DksA: an antibody Fv on the arginine loop

The most distinctive residue of this site is an arginine in a cysteine-bearing loop of DksA, the RNA polymerase-binding protein of Pseudomonadota. It is long and positively charged, so it can meet an acid, a polar group or the face of an aromatic ring. Around it lie exposed cysteines, and helices with both acidic and nonpolar patches. DksA binds RNA polymerase and, with the alarmone ppGpp, adjusts transcription to nutrient supply.

The binder is an antibody Fv, a heavy-chain and a light-chain variable domain. All structures here are computed models, and whether a mutation strengthened or weakened binding was likewise a computer prediction that no experiment has checked. Each variant was built on the best design so far, called the parent. Numbering is sequential along each chain.

Target sequence: MNLIAQLGLTPYEIQDEEEYMCEDQLAHFKDYLNAWKSHLLSASVHTEGQIQDDAAAIPDANDRASYESNLGFLLKRNGRERKLVARIDKSISEIDVKSYGFCRSCGADIGLKRLEARPVANECIDCKSLAEDAEKV

Starting design: VH: EVQLQESGPGLVKPGGSLSLSCAASGFTFSDTNMSWVRQTPERGLEWVAYISFRGSTQYAPSTVKGRFTVSRDNAKNTLYLQMNSLTSEDTAVYYCAALRVKGSLAFGYWGQGTLVTVSS VL: DIQMTQSPASLSASVGDRVTITCRASENILDYLAWYQQKPGKSPKLLVYNANELYEGVPSRFSGSGSGTDFSLTISSLQPEDFATYYCQHEAVRQWTFGSGTKLEIK

In silico complex, binder last:
């Protein structure tokens, strides 16, 4: 199931020769990003509460090694979600100033299809491929 | 050492044409976005043209009239600017610039500049 | 089109002084602003990008700040080699608008 459907939204349907990133398209992606942010923040609050509850119920010394391993995993997951929320916030800001949907490296259209799958994308496919090839070297 | 070297200075009469080149070395040219920027004392720095590593182009409003064309030859590590129908307002120092700042559209490398004079 | 307004147009200062140069964008440009230094007869050199990120090789006495429409470049302790003209620039494909420059002169 793709991300937009999991958030209870429908993909954008292009109307009659619309301009790329017109007001309707920008509004769609802003709704999408806000819904995703709300979902991640809800999950983050739940994870923090679970960490606090688990700490309060710390078992004897024999079970502490298992608890510390689980805590490390939860903290890493929470850190990744915080970084993603920051990327979402940046994308929302770009919508507000009408710079959203254009490659930050070359200025080309990122494209509606790519943005529906990855609404925080800030590079077109070509520039993303170039960066991945540079990492191999 | 990164180097960008523009072609030598040019003198052209109004209505004439001039082609500038910029030889690049010290970095992988074929994966680098490039730009032309010009400068005069009265107008300061003015972006002129941009070309992505894949060849996608953008032009400043002063080139909207179809007078300037940016191009690149990745095999020769060379950036070009074709300037047609020149006027005295095109007199400036022209810089070649490379956009090699990760996550930014800033101009990280600049050539030394070449003077183009459009005069009767 | 976005306009970039720099102030002051010129500034006199002594070695060791703390100097702040400002740049105002006519519209919100987020943090997409660069600062360049240019000495007479030389090409510009990048100092700061994305408003506050120091470019490689630039001395730590330089710093950038601001977001939205109001931006500053600060030199914490001027050195003799810092007397130059400074330009701000909106970092945007299709515009790349420069400010008019601030000339920093020795007092």
């Amino acid at each position: 199931m793709n991300l937009i459907a999991q958030l209870g939204l429908t993909p954008y349907e292009i109307q009659d020769e619309e301009e790329y990133m017109c007001e309707d398209q920008l509004a769609h992606f802003k709704d999408y990003l806000n819904a995703w942010k709300s979902h991640l923040l809800s999950a983050s609050v739940h994870t923090e509460g679970q960490i606090q509850d688990d700490a309060a119920a710390i078992p004897d010394a024999n079970d502490r090694a298992s608890y510390e391993s689980n805590l490390g995993f939860l903290l890493k997951r929470n850190g990744r979600e915080r970084k993603l929320v920051a990327r979402i916030d940046k994308s929302i800001s770009e919508i507000d100033v009408k710079s959203y949907g254009f490659c930050r490296s070359c200025g080309a259209d990122i494209g509606l299809k790519r943005l529906e799958a990855r609404p925080v994308a800030n590079e077109c496919i070509d520039c993303k491929s170039l960066a991945e090839d540079a990492e191999k070297v | 050492e990164v180097q960008l070297q523009e072609s030598g200075p040019g003198l052209v009469k109004p209505g004439g044409s001039l082609s500038l080149s910029c030889a690049a070395s010290g970095f992988t040219f074929s994966d680098t976005n490039m730009s032309w920027v010009r400068q005069t004392p009265e107008r300061g720095l003015e972006w002129v043209a941009y070309i992505s590593f894949r060849g996608s182009t953008q032009y400043a409003p002063s080139t909207v009239k179809g007078r300037f064309t940016v191009s690149r030859d990745n095999a020769k590590n060379t950036l070009y600017l074709q300037m047609n129908s020149l006027t005295s307002e095109d007199t400036a120092v022209y810089y070649c610039a490379a956009l090699r700042v990760k996550g930014s559209l800033a101009f990280g490398y600049w050539g030394q500049g070449t003077l183009v004079t459009v005069s009767s | 089109d976005i306009q970039m307004t720099q102030s002051p147009a010129s500034l006199s200062a002594s070695v060791g002084d703390r100097v702040t140069i400002t740049c105002r964008a006519s519209e919100n440009i987020l943090d997409y602003l660069a600062w360049y230094q240019q000495k007479p007869g030389k090409s510009p050199k990048l100092l700061v990008y994305n408003a506050n990120e120091l470019y490689e090789g630039v001395p730590s006495r330089f710093s950038g700040s601001g977001s939205g429409t109001d931006f500053s470049l600060t030199i914490s302790s001027l050195q003799p080699e810092d007397f130059a003209t400074y330009y701000c620039q909106h970092e945007a494909v299709r515009q790349w608008t420069f400010g008019s420059g601030t000339k920093l002169e020795i007092k």

In the starting model, the arginine, target Arg104, met light-chain Glu91 through a salt bridge and a backbone hydrogen bond, with light-chain Tyr32 and Asn50 close by. Heavy-chain Asn33 and Tyr50 reached the backbone of target Ser105, and heavy-chain Arg54 paired with target Asp126.

The first variant combined heavy-chain Asp31Ser + Lys102Arg. Asp31, in CDR-H1, lay against target Leu130, while Lys102, in CDR-H3, had no lasting contact with the target. The modelled interface improved, and this variant became the parent. Ser31 still touched Leu130. Arg102 now lay against target Glu123 and Ala131 and formed salt bridges with Glu123 and Glu135, and the backbone of neighbouring Gly103 gained a hydrogen bond to Ser105. The new charge pairs are a likely reason, though the two mutations were not separated.

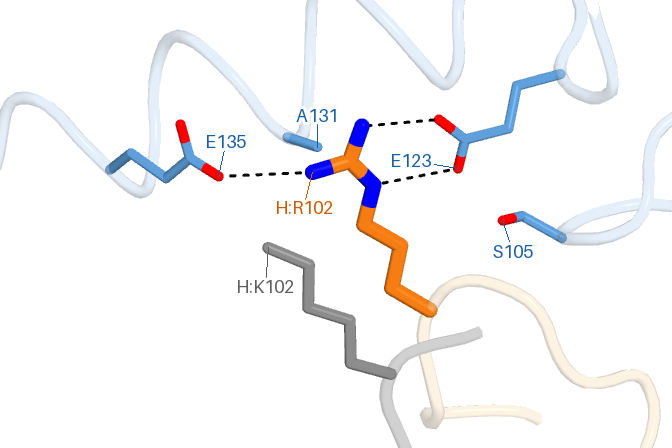
Heavy-chain Lys102Arg, with the old side chain in gray, the new one in orange and target Ser105, Glu123, Ala131 and Glu135 in blue. Here and below, any dashes link polar atoms that lie close in one sampled model; some don't hold up in repeat predictions, and the text doesn't count them.

Light-chain Leu30Gln changed a CDR-L1 residue that rested against target Ser93, Glu94 and Val97 on a helix. It was expected to be a weaker binder, and the parent was kept. Gln30 touched only target Lys90. A polar side chain probably gave up the nonpolar contact with Val97 without adequate return.

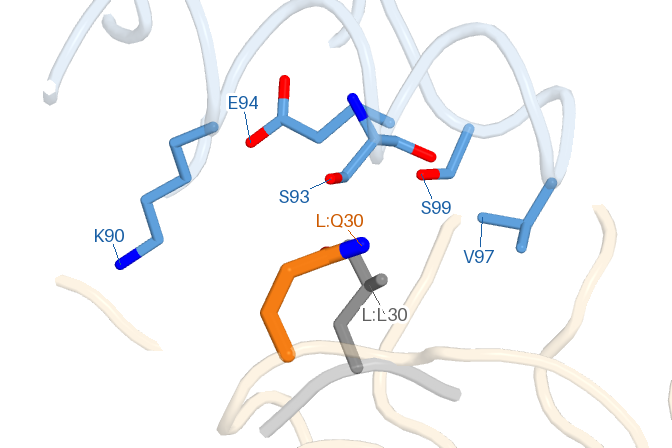
Light-chain Leu30Gln near target Lys90, Ser93, Glu94, Val97 and Ser99.

Light-chain Tyr32Phe, also in CDR-L1, removed only a hydroxyl group. Tyr32 lay against target Lys90, Glu94 and Arg104 and hydrogen-bonded to Glu94. Predicted affinity was essentially unchanged, so the parent stayed. Phe32 lost the hydrogen bond but kept all three neighbours, which suggests that the ring mattered more than the hydroxyl.

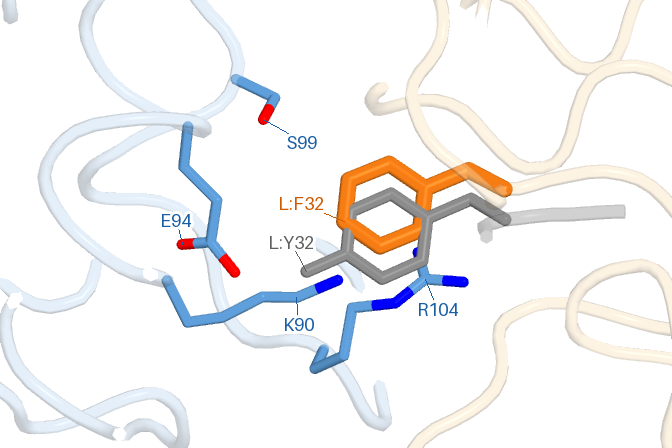
Light-chain Tyr32Phe near target Lys90, Glu94, Ser99 and Arg104.

The next variant paired heavy-chain Gly103Val with light-chain Leu30Phe. Gly103, in CDR-H3, made its backbone hydrogen bond to Ser105, and Leu30 held its place against Ser93, Glu94 and Val97. Together the mutations were predicted to impair binding severely, and neither was carried forward. Val103 kept the hydrogen bond and added contacts with Arg104 and Glu123, and Phe30 kept Leu30's neighbours, but light-chain Asn28 lost its contact with Val97. Both new side chains are bulkier, so crowding is possible, but the contacts do not account for so large a drop or say which mutation caused it.

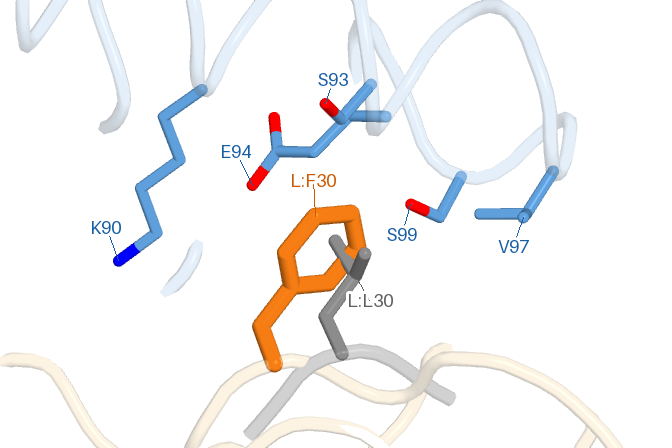
Light-chain Leu30Phe near target Lys90, Ser93, Glu94, Val97 and Ser99.

Light-chain Glu91Asp shortened the CDR-L3 acid that held Arg104 by a salt bridge and a backbone hydrogen bond. The variant was predicted to bind about as well as the parent, which was retained. Asp91 made both contacts too, presumably because the negative charge was preserved.

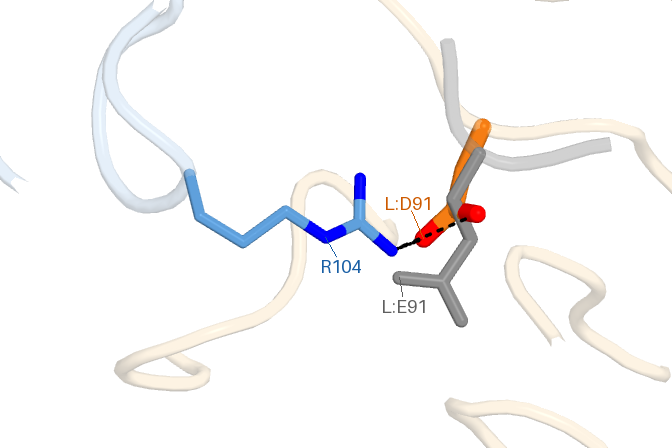
Light-chain Glu91Asp beside target Arg104.

Heavy-chain Arg102Lys + light-chain Leu30Phe came next. Arg102 held Glu123 and Glu135 by salt bridges and rested on Ala131, and Leu30 sat against Ser93, Glu94 and Val97. The modelled interface deteriorated greatly, and the parent stood. Lys102 had no lasting contact, Phe30 touched Lys90 and Ser93, and the whole binder shifted. Heavy-chain Asn33 and Tyr50 now bonded to the backbones of Cys106 and Gly107, while heavy-chain Ser31 left Leu130, and Phe53 and Arg54 no longer lay against Asp126. Losing the acidic contacts probably contributed, but the shares of the two mutations cannot be told apart here.

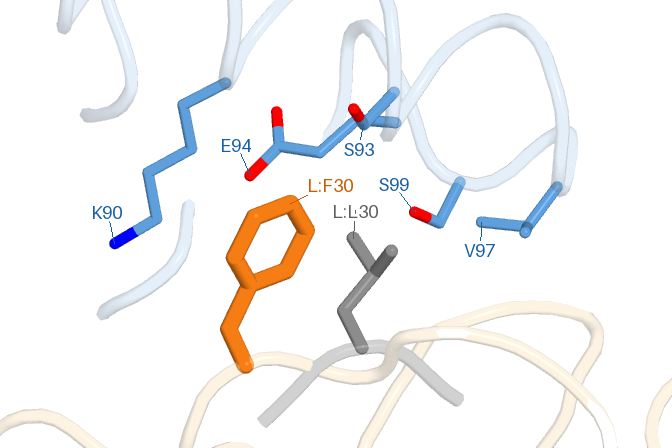
Light-chain Leu30Phe, from the variant that also carried Arg102Lys, near target Lys90, Ser93, Glu94, Val97 and Ser99.

Heavy-chain Arg102Ile + light-chain Asp31Tyr altered two charged residues at once: Arg102, with its pairs to Glu123 and Glu135, and Asp31 in CDR-L1, which formed a salt bridge with Lys90. The combination was expected to hurt badly, and the parent did not change. Ile102 made no lasting contact. Tyr31 hydrogen-bonded to Lys90 and lay against it, but light-chain Tyr32 lost its own contact there. Both mutations removed a charge that had an opposite partner, which may explain the fall, though not how it divides.

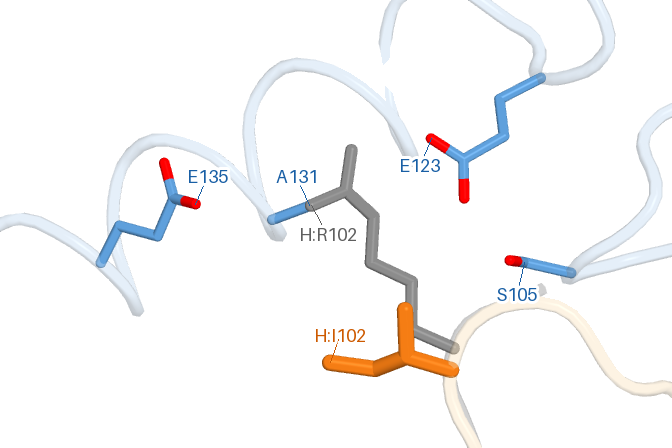
Heavy-chain Arg102Ile near target Ser105, Glu123, Ala131 and Glu135.

Heavy-chain Arg102Ala tested the same CDR-H3 position alone, cutting the side chain back from Glu123, Ala131 and Glu135. Predicted affinity was lower, and Arg102 remained in the parent. Ala102 had no lasting contact, and the hydrogen bond from Gly103's backbone to Ser105 also disappeared. With nothing else mutated, this points to the long, positive side chain as useful beside the two acids.

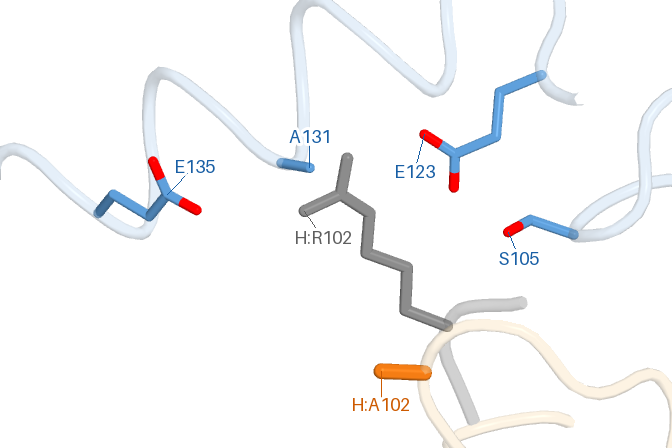
Heavy-chain Arg102Ala near target Ser105, Glu123, Ala131 and Glu135.

Heavy-chain Leu105Met swapped one nonpolar CDR-H3 residue for another. Leu105 lay against Arg104 and Cys106. The variant was expected to be a stronger binder and became the new parent. Met105 kept both neighbours and also touched Ser105. Its unbranched, flexible side chain may follow the loop a little better, although the change in contacts was small.

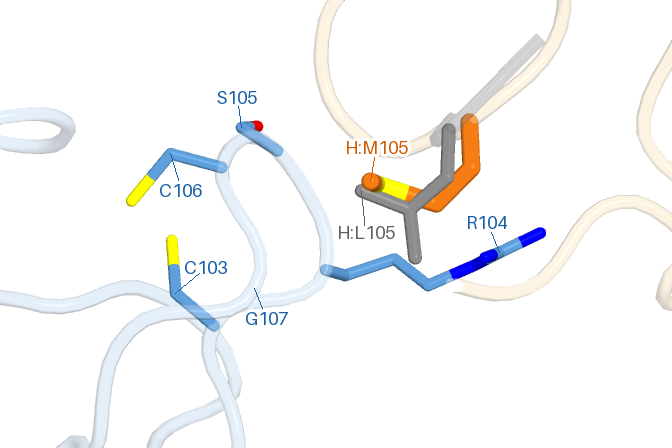
Heavy-chain Leu105Met near target Cys103, Arg104, Ser105, Cys106 and Gly107.

Heavy-chain Tyr50Met replaced a CDR-H2 tyrosine whose side chain hydrogen-bonded to the backbone of Cys106. Predicted binding was much the same, and Tyr50 was kept. Met50 lay against Cys106 instead, heavy-chain Ser52 joined it there, and light-chain Arg94 formed a salt bridge with target Asp109. These gains may have offset the lost hydrogen bond.

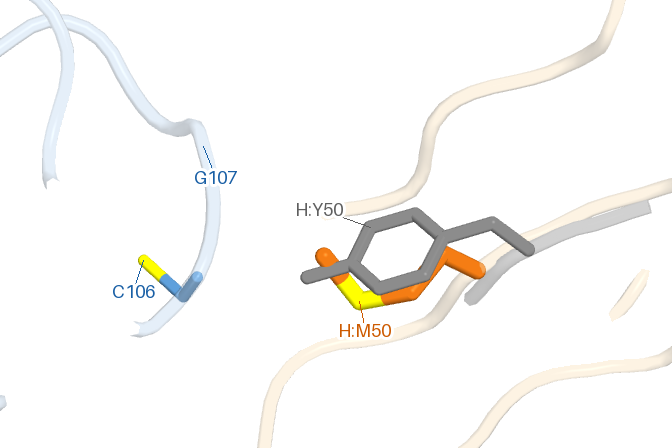
Heavy-chain Tyr50Met near target Cys106 and Gly107.

Light-chain Leu30Phe was then modelled by itself, again replacing the leucine that rested on Ser93, Glu94 and Val97. The mutation was predicted to impair binding sharply, so Leu30 stayed in the parent. Phe30 touched the same three residues, while heavy-chain Asn33 lost its contact with Cys106 and light-chain Asn28 its contact with Val97. The larger, rigid ring may fit poorly, but the contacts explain the size of the loss only in part.

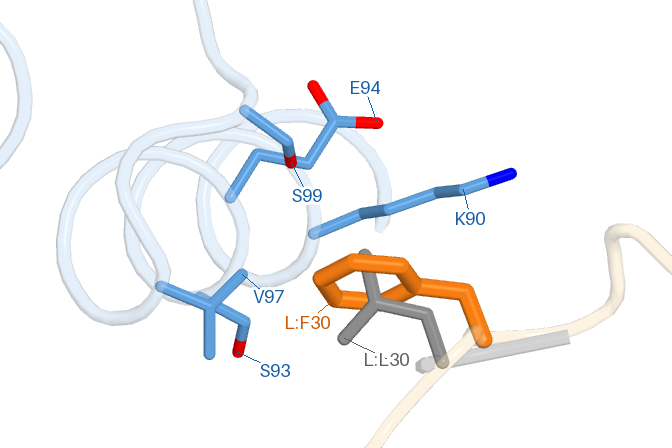
Light-chain Leu30Phe as a single mutation, near target Lys90, Ser93, Glu94, Val97 and Ser99.

Heavy-chain Ser31Tyr + light-chain Tyr32Gln changed one residue in each chain's first CDR. Ser31 touched Leu130; Tyr32 lay against Lys90 and Arg104 and hydrogen-bonded to Glu94. The pair was expected to be a weaker binder, and the parent was unchanged. Tyr31 still touched Leu130, but Gln32 only hydrogen-bonded to Ser99, and light-chain Glu91 lost both its salt bridge and its hydrogen bond to Arg104. Loss of the aromatic ring beside Arg104 is a plausible cause, though the heavy-chain mutation was not ruled out.

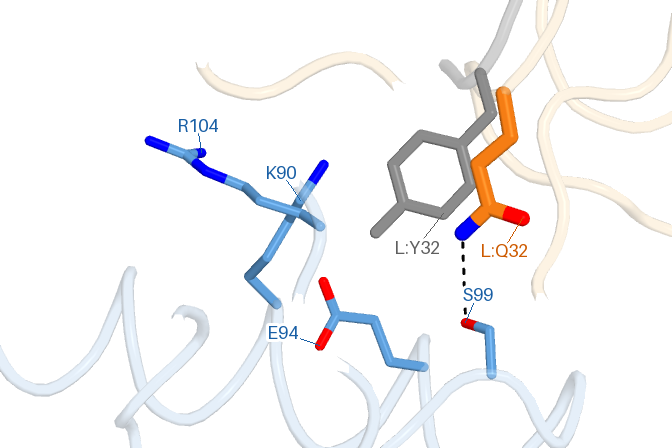
Light-chain Tyr32Gln near target Lys90, Glu94, Ser99 and Arg104.

Heavy-chain Asn33Ala trimmed a CDR-H1 side chain that hydrogen-bonded to the backbone of Ser105 and lay against Cys106. The modelled interface improved, and Ala33 entered the parent. The hydrogen bond was gone, but Ala33 still touched Cys106, now joined by heavy-chain Tyr50, Phe53 and Leu99. In exchange, Phe53 left Leu130, Arg54 no longer rested on Asp126, and Met105 left Ser105. A small nonpolar residue probably suits this cysteine better, leaving room for nonpolar neighbours.

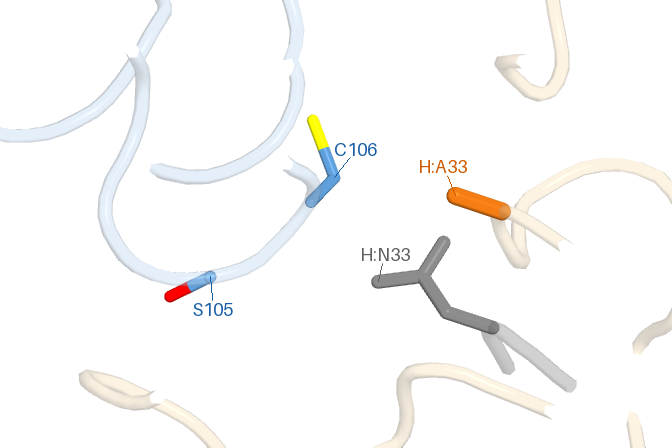
Heavy-chain Asn33Ala near target Ser105 and Cys106.

Light-chain Gln95Leu changed a CDR-L3 residue with no lasting contact with the target. It was predicted to make little difference, and the parent kept Gln95. Leu95 made no contact either, and light-chain Val93 lost its touch on target Phe102. A position this remote probably has little direct say in binding.

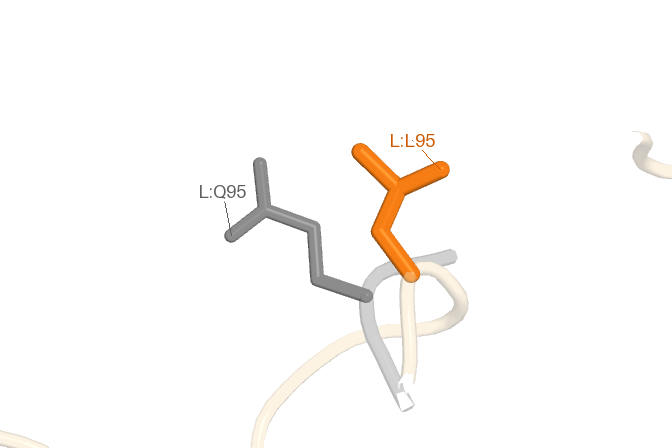
Light-chain Gln95Leu, with no target residue close enough to be drawn.

Heavy-chain Ser104Phe + light-chain Tyr32Ile followed. Ser104, in CDR-H3, shared a backbone-to-backbone hydrogen bond with Arg104, and Tyr32 lay against Lys90, Glu94 and Arg104 and hydrogen-bonded to Glu94. Together they were predicted to impair binding heavily, and both were dropped. Phe104 kept the backbone bond, but Ile32 made only a faint contact with Ser99, light-chain Asp31 lost its salt bridge with Lys90, and heavy-chain Tyr50 left Cys106. New contacts from heavy-chain Phe53 to Cys127 and Leu130, and from Arg54 to Asp126, did not compensate. Losing the aromatic ring may be part of the reason, but the bulky Phe104 could be too.

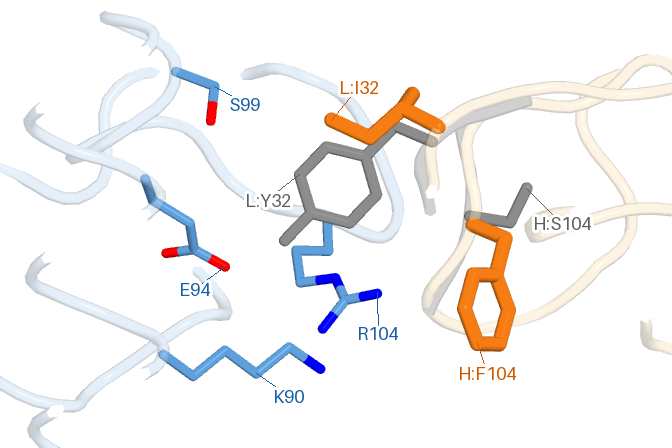
Heavy-chain Ser104Phe and light-chain Tyr32Ile near target Lys90, Glu94, Ser99 and Arg104.

Heavy-chain Met105Val put a shorter, branched residue where Met105 lay against Arg104 and Gly107 and shared a backbone-to-backbone hydrogen bond with Arg104. Predicted affinity held steady, and the parent kept Met105. Val105 touched only Arg104 and lost the backbone bond, while light-chain Arg94 swapped its salt bridge with Asp109 for one with target Glu19 and a hydrogen bond to the backbone of Tyr20. Those new polar contacts may have balanced the losses.

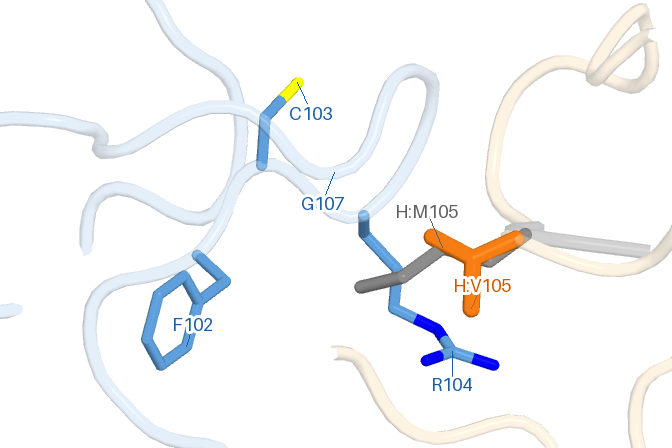
Heavy-chain Met105Val near target Phe102, Cys103, Arg104 and Gly107.

Heavy-chain Arg54Gln removed a positive charge from CDR-H2, where Arg54 formed a salt bridge with Asp126. The variant was expected to bind about equally well, and Arg54 was retained. Gln54 hydrogen-bonded to Asp126, and heavy-chain Phe53 gained a contact with Cys127. A polar link to this acid was apparently enough.

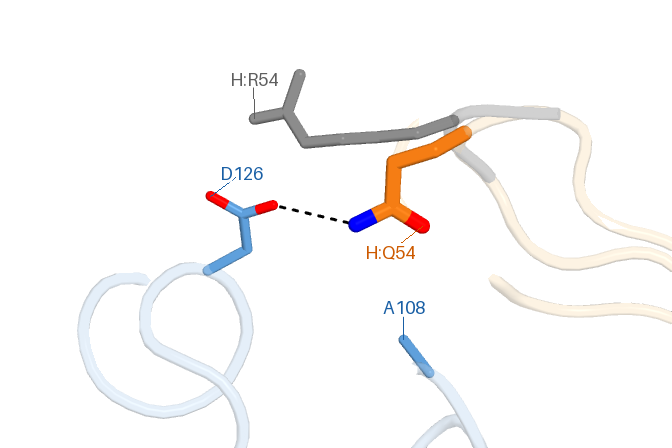
Heavy-chain Arg54Gln near target Ala108 and Asp126.

The best design was therefore the parent with heavy-chain Asp31Ser + Asn33Ala + Lys102Arg + Leu105Met and an unchanged light chain. It was predicted to bind far better than the starting design.

Final design: VH: EVQLQESGPGLVKPGGSLSLSCAASGFTFSSTAMSWVRQTPERGLEWVAYISFRGSTQYAPSTVKGRFTVSRDNAKNTLYLQMNSLTSEDTAVYYCAALRVRGSMAFGYWGQGTLVTVSS VL: DIQMTQSPASLSASVGDRVTITCRASENILDYLAWYQQKPGKSPKLLVYNANELYEGVPSRFSGSGSGTDFSLTISSLQPEDFATYYCQHEAVRQWTFGSGTKLEIK

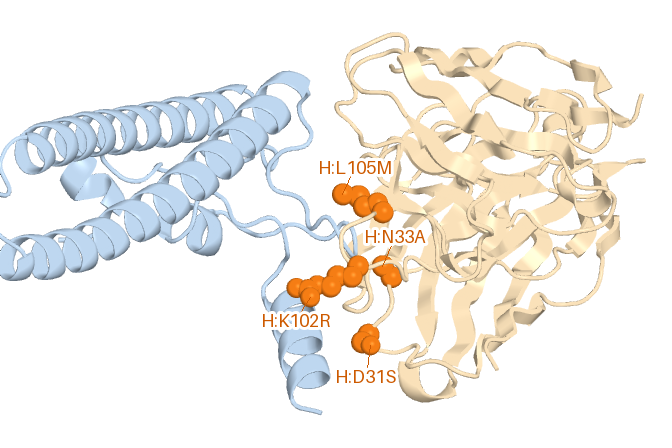
The whole final complex, with the target in pale blue, the binder in pale orange and the side chains that differ from the start as orange spheres.

For this site, the predictions favor a light chain that grips Arg104 and the nearby helix, and a heavy chain that covers the cysteine loop and reaches the acids beyond it. Heavy-chain position 102 wants arginine, to pair with Glu123 and Glu135: alanine alone was worse, and lysine and isoleucine appeared only in combinations that did badly. Light-chain position 30 wants leucine against Val97, since polar glutamine and bulkier phenylalanine each hurt when tested alone. Light-chain position 32 seems to want an aromatic ring: phenylalanine matched tyrosine, while glutamine and isoleucine fell short, always with a second mutation present. Light-chain position 91 wants an acid for Arg104, and aspartate served as well as glutamate.

Beside Cys106, small, nonpolar alanine was favored over asparagine at heavy-chain position 33. At heavy-chain position 105, methionine was favored over leucine, but valine matched it, so the demand there is loose. Heavy-chain positions 50 and 54 also tolerated change, provided some contact with Cys106 or Asp126 remained. Bulk at heavy-chain positions 103 and 104, and loss of the acid at light-chain position 31, are best avoided for now, though each was seen only alongside another mutation. The share of heavy-chain Ser31 in the first gain likewise remains open.